# Editing a minibinder against 5-hydroxyisourate hydrolase

Target, 5-hydroxyisourate hydrolase: MSGITTHVLDTSRGRPAAGVVVRLERGGTVLGTGRTDADGRARDLLPPDAGLHAAVYRLVFDTGAYFRERGVEAFYPHVSIDFQVRDPGQHHHVPLLLSTFGYSTYRGI

Starting binder: MSEIERRILDILSSFDLYPEKTKTFRHKGKRYLLVKVKHGDNVQIFLVNLENEEFMDLPFVKDKDLKKKAEELQ

All structures and binding outcomes described here are computed, not measured.

## Variant 1: F15Q + Y18I

Binder F15, in helix 1, rests against target H7, V8 and L9, and its backbone hydrogen-bonds to target Y106. Binder Y18, in strand 1, grazes target I109. The variant is predicted to bind far worse than the starting design, which remains the incumbent. No reliable complex emerges. Polar glutamine may be a poor substitute for a ring on this largely nonpolar patch, though Y18I could contribute.

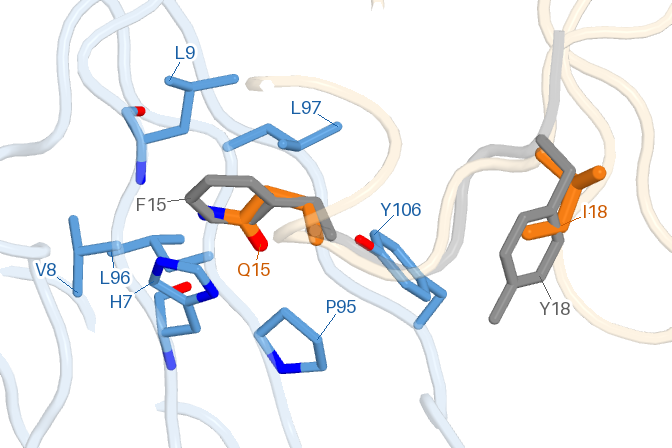
F15Q + Y18I near target H7, V8, L9 and Y106, with old side chains in gray, new ones in orange and target residues in blue. Throughout, dashed lines are the polar contacts of just the one model drawn; the text counts only contacts that most of the models share.

## Variant 2: L17G + F55Y

Binder loop residue L17 lies against target L97 and Y106. Binder F55, in strand 4, covers target T11 and G14 and pairs backbones with T11. The calculation strongly disfavors the variant and cannot place it with confidence. Glycine removes a hydrophobic side chain and may loosen the loop, but its effect cannot be separated from that of the added hydroxyl.

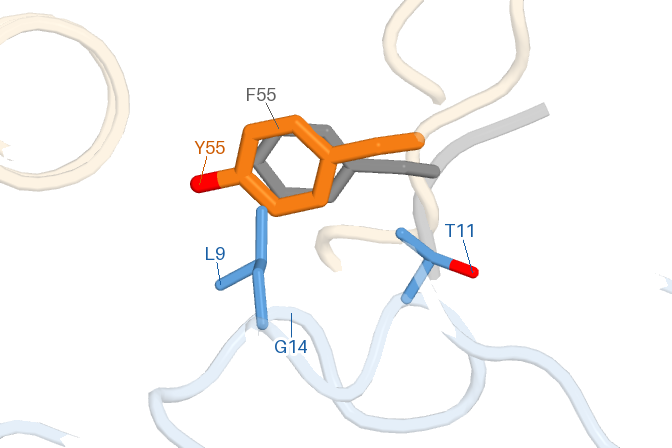
F55Y beside target L9, T11 and G14.

## Variant 3: F15Q + E53Y

The binder's ring over target H7, V8 and L9 is replaced again, now along with binder E53 in strand 4, which pairs backbones with target G14 and forms a salt bridge to target R15. Predicted binding is far worse, with no dependable pose. F15Q is a recurring suspect, although tyrosine also gives up the bridging charge.

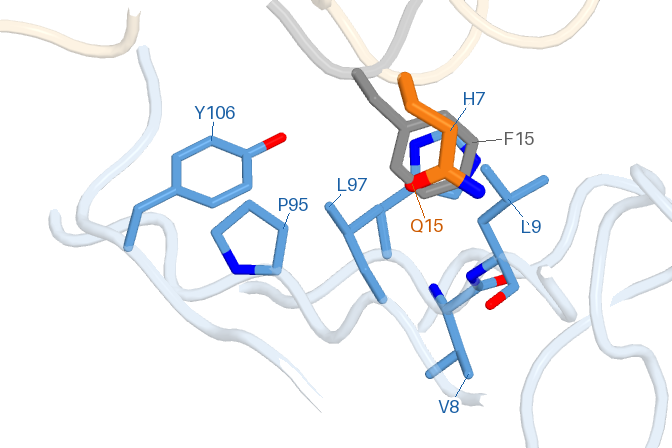
F15Q among target H7, V8, L9 and Y106.

## Variant 4: E53D + E54D

Two binder glutamates become shorter: E53, which bridges to target R15, and E54, which touches target S12. Predicted binding is about the same, and the incumbent stays.

The pose shifts. D53 keeps the salt bridge but loses the backbone bond to target G14, and D54 has no steady contact. Hydrogen bonds to target T11 and I109 also disappear. New contacts may compensate, as binder R7 engages target G14 and R15, and binder H39 meets target L97.

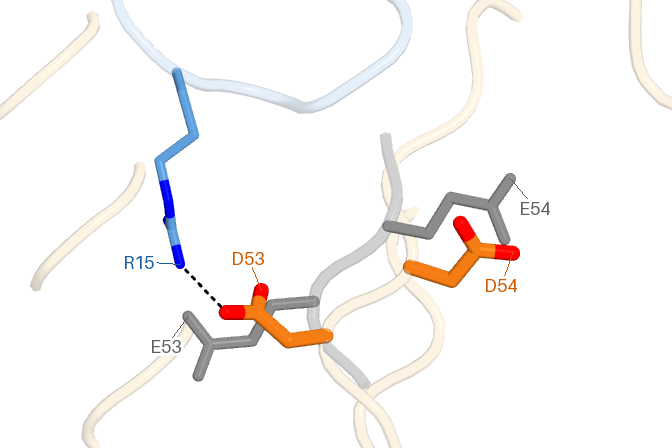
E53D + E54D near target R15, with the old binder laid onto the new pose.

## Variant 5: S14H + F46L

Binder S14, in helix 1, hydrogen-bonds through its backbone to target H7 and R41. Binder F46, in strand 3, brushes target L97. This pair is strongly disfavored by the calculation and yields no trustworthy complex. Histidine may crowd a close backbone approach, or the smaller residue at 46 may disturb the binder's own packing.

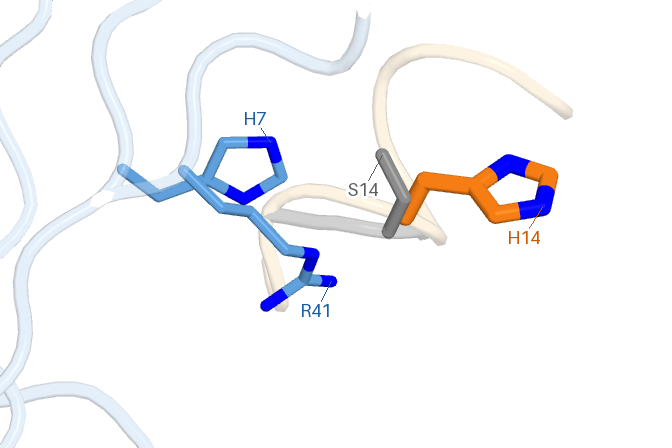
S14H next to target H7 and R41.

## Variant 6: S14E + F15H

These binder neighbors together contact target H7, V8, L9, R41 and Y106. The variant is predicted to bind far worse, and its placement is uncertain. Histidine is smaller and more polar than phenylalanine, so a ring alone may not suffice at 15. Glutamate may also be too large at 14.

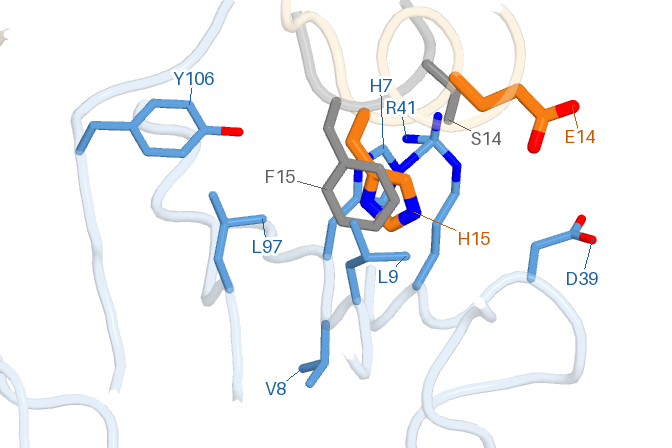
S14E + F15H with target H7, V8, L9, D39 and R41.

## Variant 7: H39N + D57Q

In the incumbent, neither binder H39 in strand 2 nor D57 in strand 4 has a steady target contact. The calculation favors the variant, which becomes the incumbent, carrying both edits forward.

N39 lightly touches target Y106 and R107, while Q57 hydrogen-bonds to target S104. The longer, neutral glutamine plausibly reaches a partner that aspartate does not, though either edit could account for the gain.

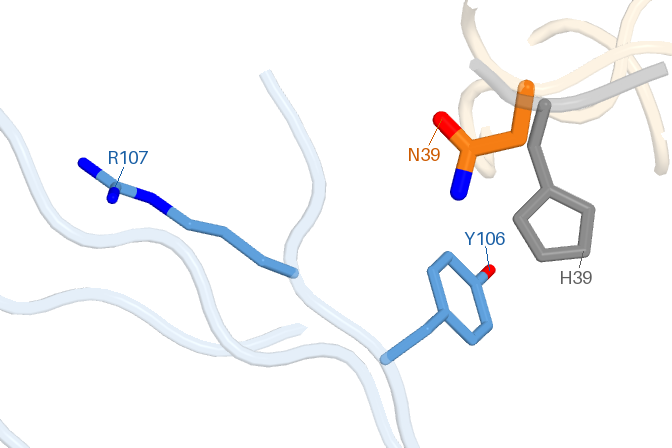
H39N near target Y106 and R107.

## Variant 8: I11L + F55A

Binder I11, in helix 1, touches target L9. In the new incumbent, binder F55 also reaches L9, besides T11 and G14. The variant is predicted to bind worse and is set aside.

L11 spreads over target L9, R15 and P16, and binder F60 and K62 gain contacts with target Y103 and F101, respectively. A55 keeps only its backbone bond to T11. Losing the ring's packing probably outweighs the additions.

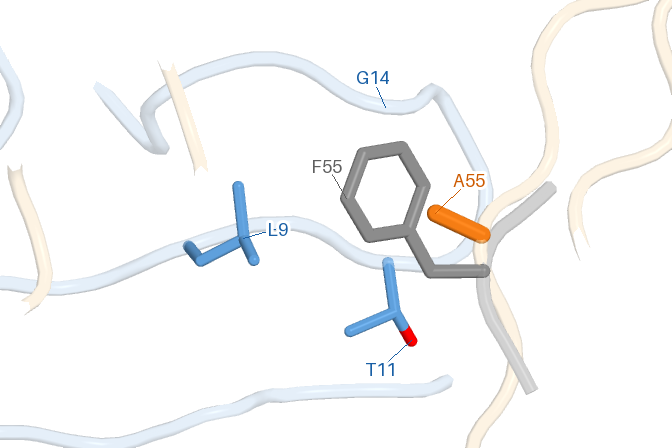
F55A facing target L9, T11 and G14.

## Variant 9: F15M + D16E

Binder F15 sits on target H7, V8 and L9. Next to it, loop residue D16 lies against target G108 and I109 and hydrogen-bonds to the I109 backbone. The calculation disfavors the pair. E16 preserves the aspartate's contacts, whereas M15 loses V8, suggesting that a flexible chain fills this site less well than a flat ring.

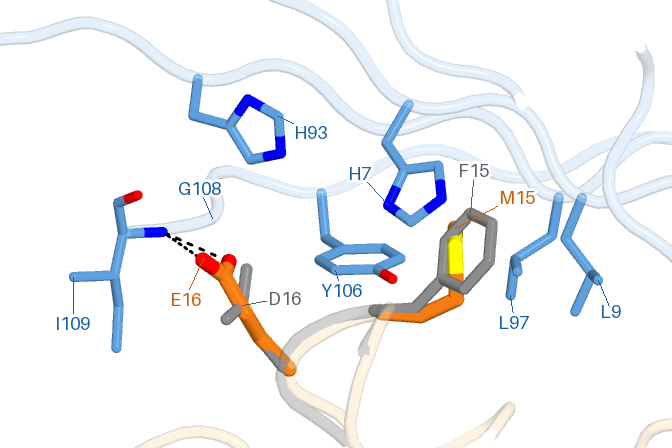
F15M + D16E with target H7, L9, Y106, G108 and I109.

## Variant 10: F55T + Q57S

Binder F55 covers target L9, T11 and G14, and binder Q57 bonds to target S104. Predicted binding is far worse than the incumbent's. T55 retains its backbone bond and packing with T11 but misses L9 and G14, and S57 has no steady partner. Both side chains appear too short to do their predecessors' work.

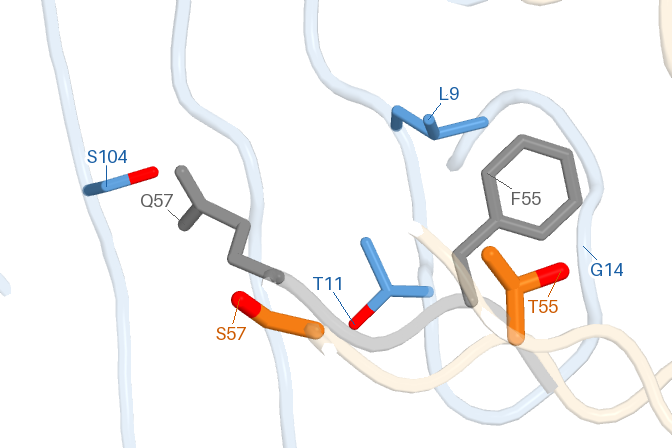
F55T + Q57S beside target L9, T11, G14 and S104.

## Variant 11: E54R + F55Y

Binder E54, against target S12, reverses charge, and the binder ring over target L9, T11 and G14 gains a hydroxyl. The calculation strongly disfavors the result.

R54 still touches S12, Y55 loses only L9, and binder N39 gains a hydrogen bond to the backbone of target R107. These small changes do not explain so large a drop. An ill-fitting hydroxyl, or repulsion from target R13 and R15, is possible.

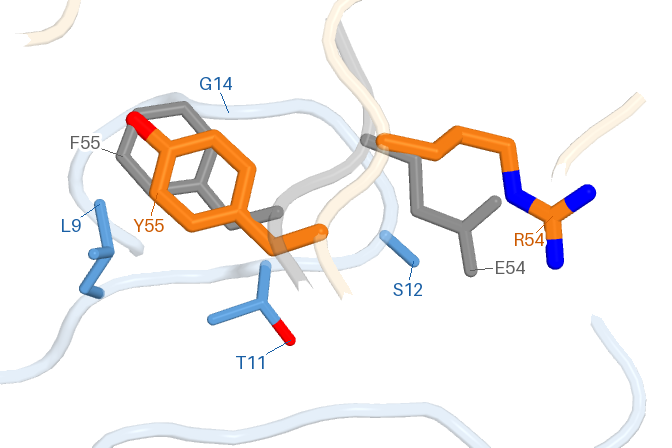
E54R + F55Y along target L9, T11, S12 and G14.

## Variant 12: I11L + Q44M

Binder I11 contacts target L9, while binder Q44, in strand 3, has no steady target partner. The variant is predicted to bind better and becomes the incumbent, adding both edits to H39N + D57Q.

L11 reaches target P16 as well as L9, and M44 just grazes target L97. Broader hydrophobic contact is a likely reason, although neither edit is isolated. I11L also appears in disfavored variant 8, which strengthens the suspicion against F55A there.

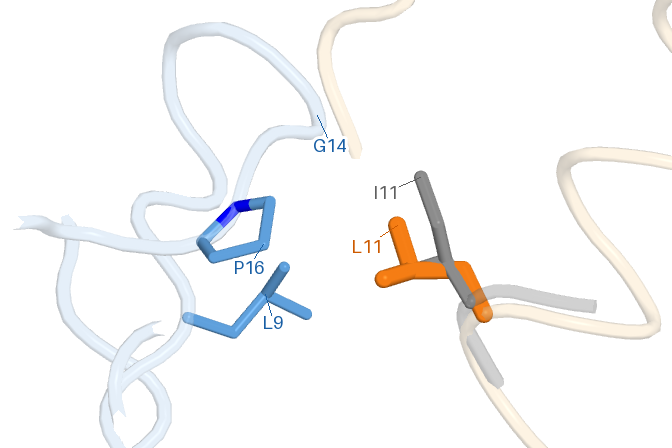
I11L near target L9, G14 and P16.

## Variant 13: Y18E + N52R

Binder Y18 now rests against target I109, and binder loop residue N52 skims target R13. Predicted binding worsens, so the incumbent stands. Neither new residue holds a target contact, although binder M44 gains one with target Y106. Glutamate probably suits nonpolar I109 poorly, and arginine may be repelled by R13.

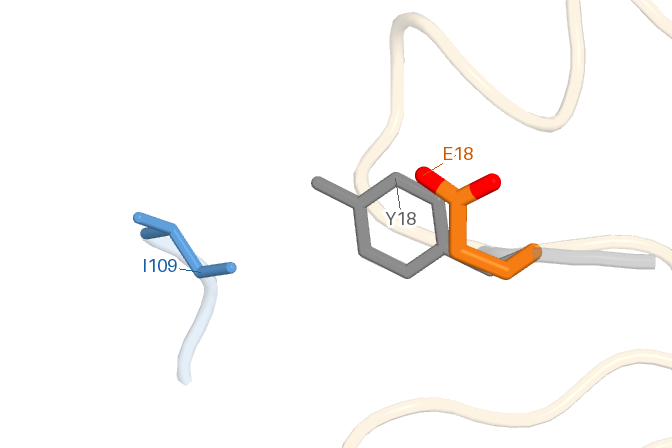
Y18E beside target I109.

## Variant 14: F15L + L17K

Binder F15 covers target H7, V8 and L9, and binder L17 covers target L97 and Y106. The variant is predicted to bind far worse, with no credible bound arrangement. Leucine may underfill the ring's site, while lysine would bring a charge onto a hydrophobic surface. Either could be costly.

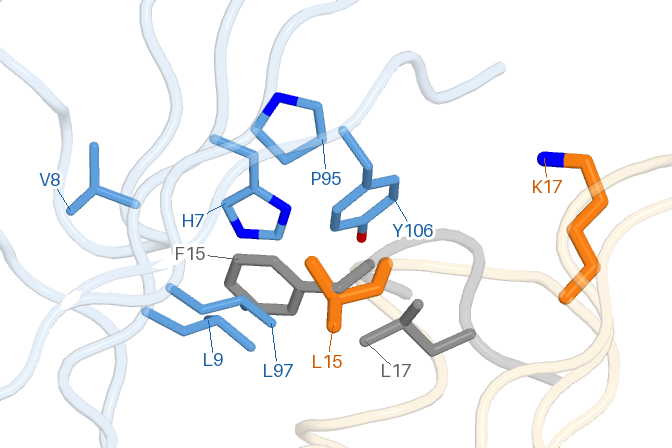
F15L + L17K among target H7, V8, L9, L97 and Y106.

## Variant 15: F15Y + E54M

The binder ring on target H7, V8 and L9 gains a hydroxyl, and binder E54, against target S12, loses its charge. The calculation finds little difference, and neither edit is kept.

Y15 preserves the ring's contacts and adds hydrogen bonds to H7 and the V8 backbone, while M54 still touches S12. The new bonds may merely repay the cost of taking the hydroxyl out of water.

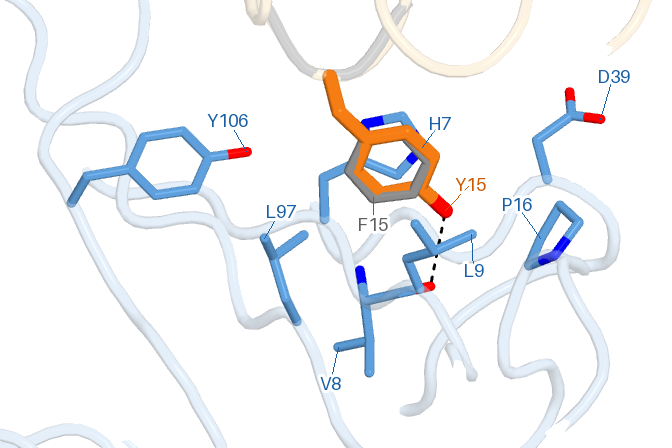
F15Y with target H7, V8, L9 and Y106.

## Variant 16: L17S + E53D

Binder L17 lies on target L97 and Y106, and binder E53 engages target G14 and R15. The variant is disfavored by the calculation.

D53 keeps both the backbone pairing and the salt bridge, but S17 only brushes Y106. Nearby, binder S14 and F15 lose backbone bonds to target H7 and Y106, respectively, and binder D16 leaves target G108. New contacts form with target G14, P16 and I109, yet apparently fall short. L17 may therefore help seat the whole neighboring segment.

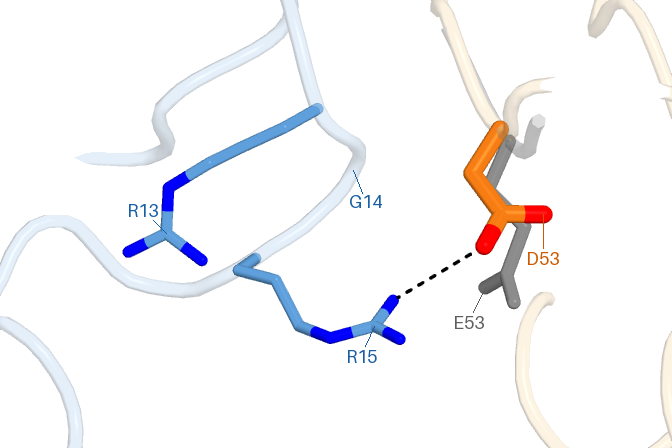
E53D near target R13, G14 and R15.

## Variant 17: F15K + E54D

Binder F15 lies over target H7, V8 and L9, and binder E54 touches target S12. Predicted binding is far worse, and no reliable pose is found. Since E54D is tolerated in variant 4, the likelier cause is a charged lysine in the ring's site.

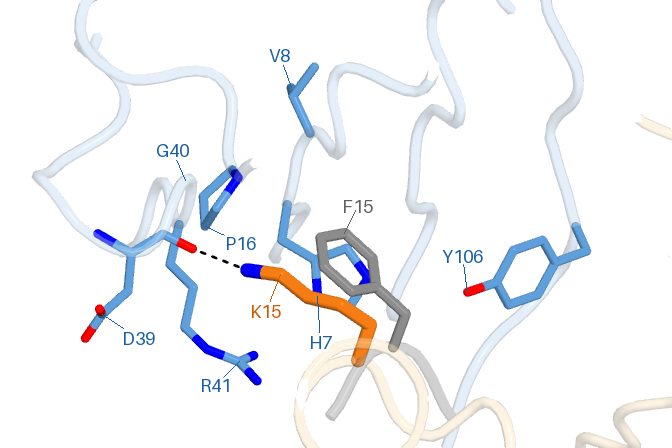
F15K among target H7, V8, D39, R41 and Y106.

## The resulting design: I11L + H39N + Q44M + D57Q

The best design is variant 12, which is predicted to bind far better than the start and has a confidently modelled interface.

Its sequence: MSEIERRILDLLSSFDLYPEKTKTFRHKGKRYLLVKVKNGDNVMIFLVNLENEEFMQLPFVKDKDLKKKAEELQ

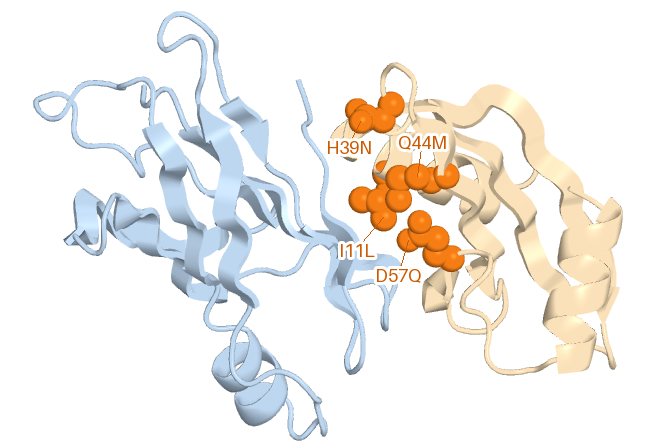
The final complex, with the target in pale blue, the binder in pale orange and the side chains of I11L + H39N + Q44M + D57Q as orange spheres.

Because every variant pairs two edits, the preferences at single positions are inferences. The predictions favor a large, mostly nonpolar ring at binder position 15, phenylalanine or tyrosine, over target H7, V8 and L9. Around it they favor leucine at 11 against target L9 and P16, a small serine at 14, and leucine at 17 against target L97 and Y106. An acidic residue at 16 and tyrosine at 18 hold the end of the target chain at I109.

Binder strand 4 carries the other main part of the interface, pairing backbones with target T11 and G14. Here the predictions favor an acidic residue at 53 for target R15, phenylalanine at 55, and glutamine at 57 to reach target S104. Position 54 appears to tolerate aspartate or methionine. Elsewhere, binder N39 and M44 belong to favored pairs but touch the target only lightly.

The predictions argue against nonaromatic residues or histidine at binder position 15, bulk at 14, small or charged residues at 17, and either shrinking F55 or adding a hydroxyl to it. Glutamate at 18 and arginine at 52 or 54 also occur only in disfavored variants.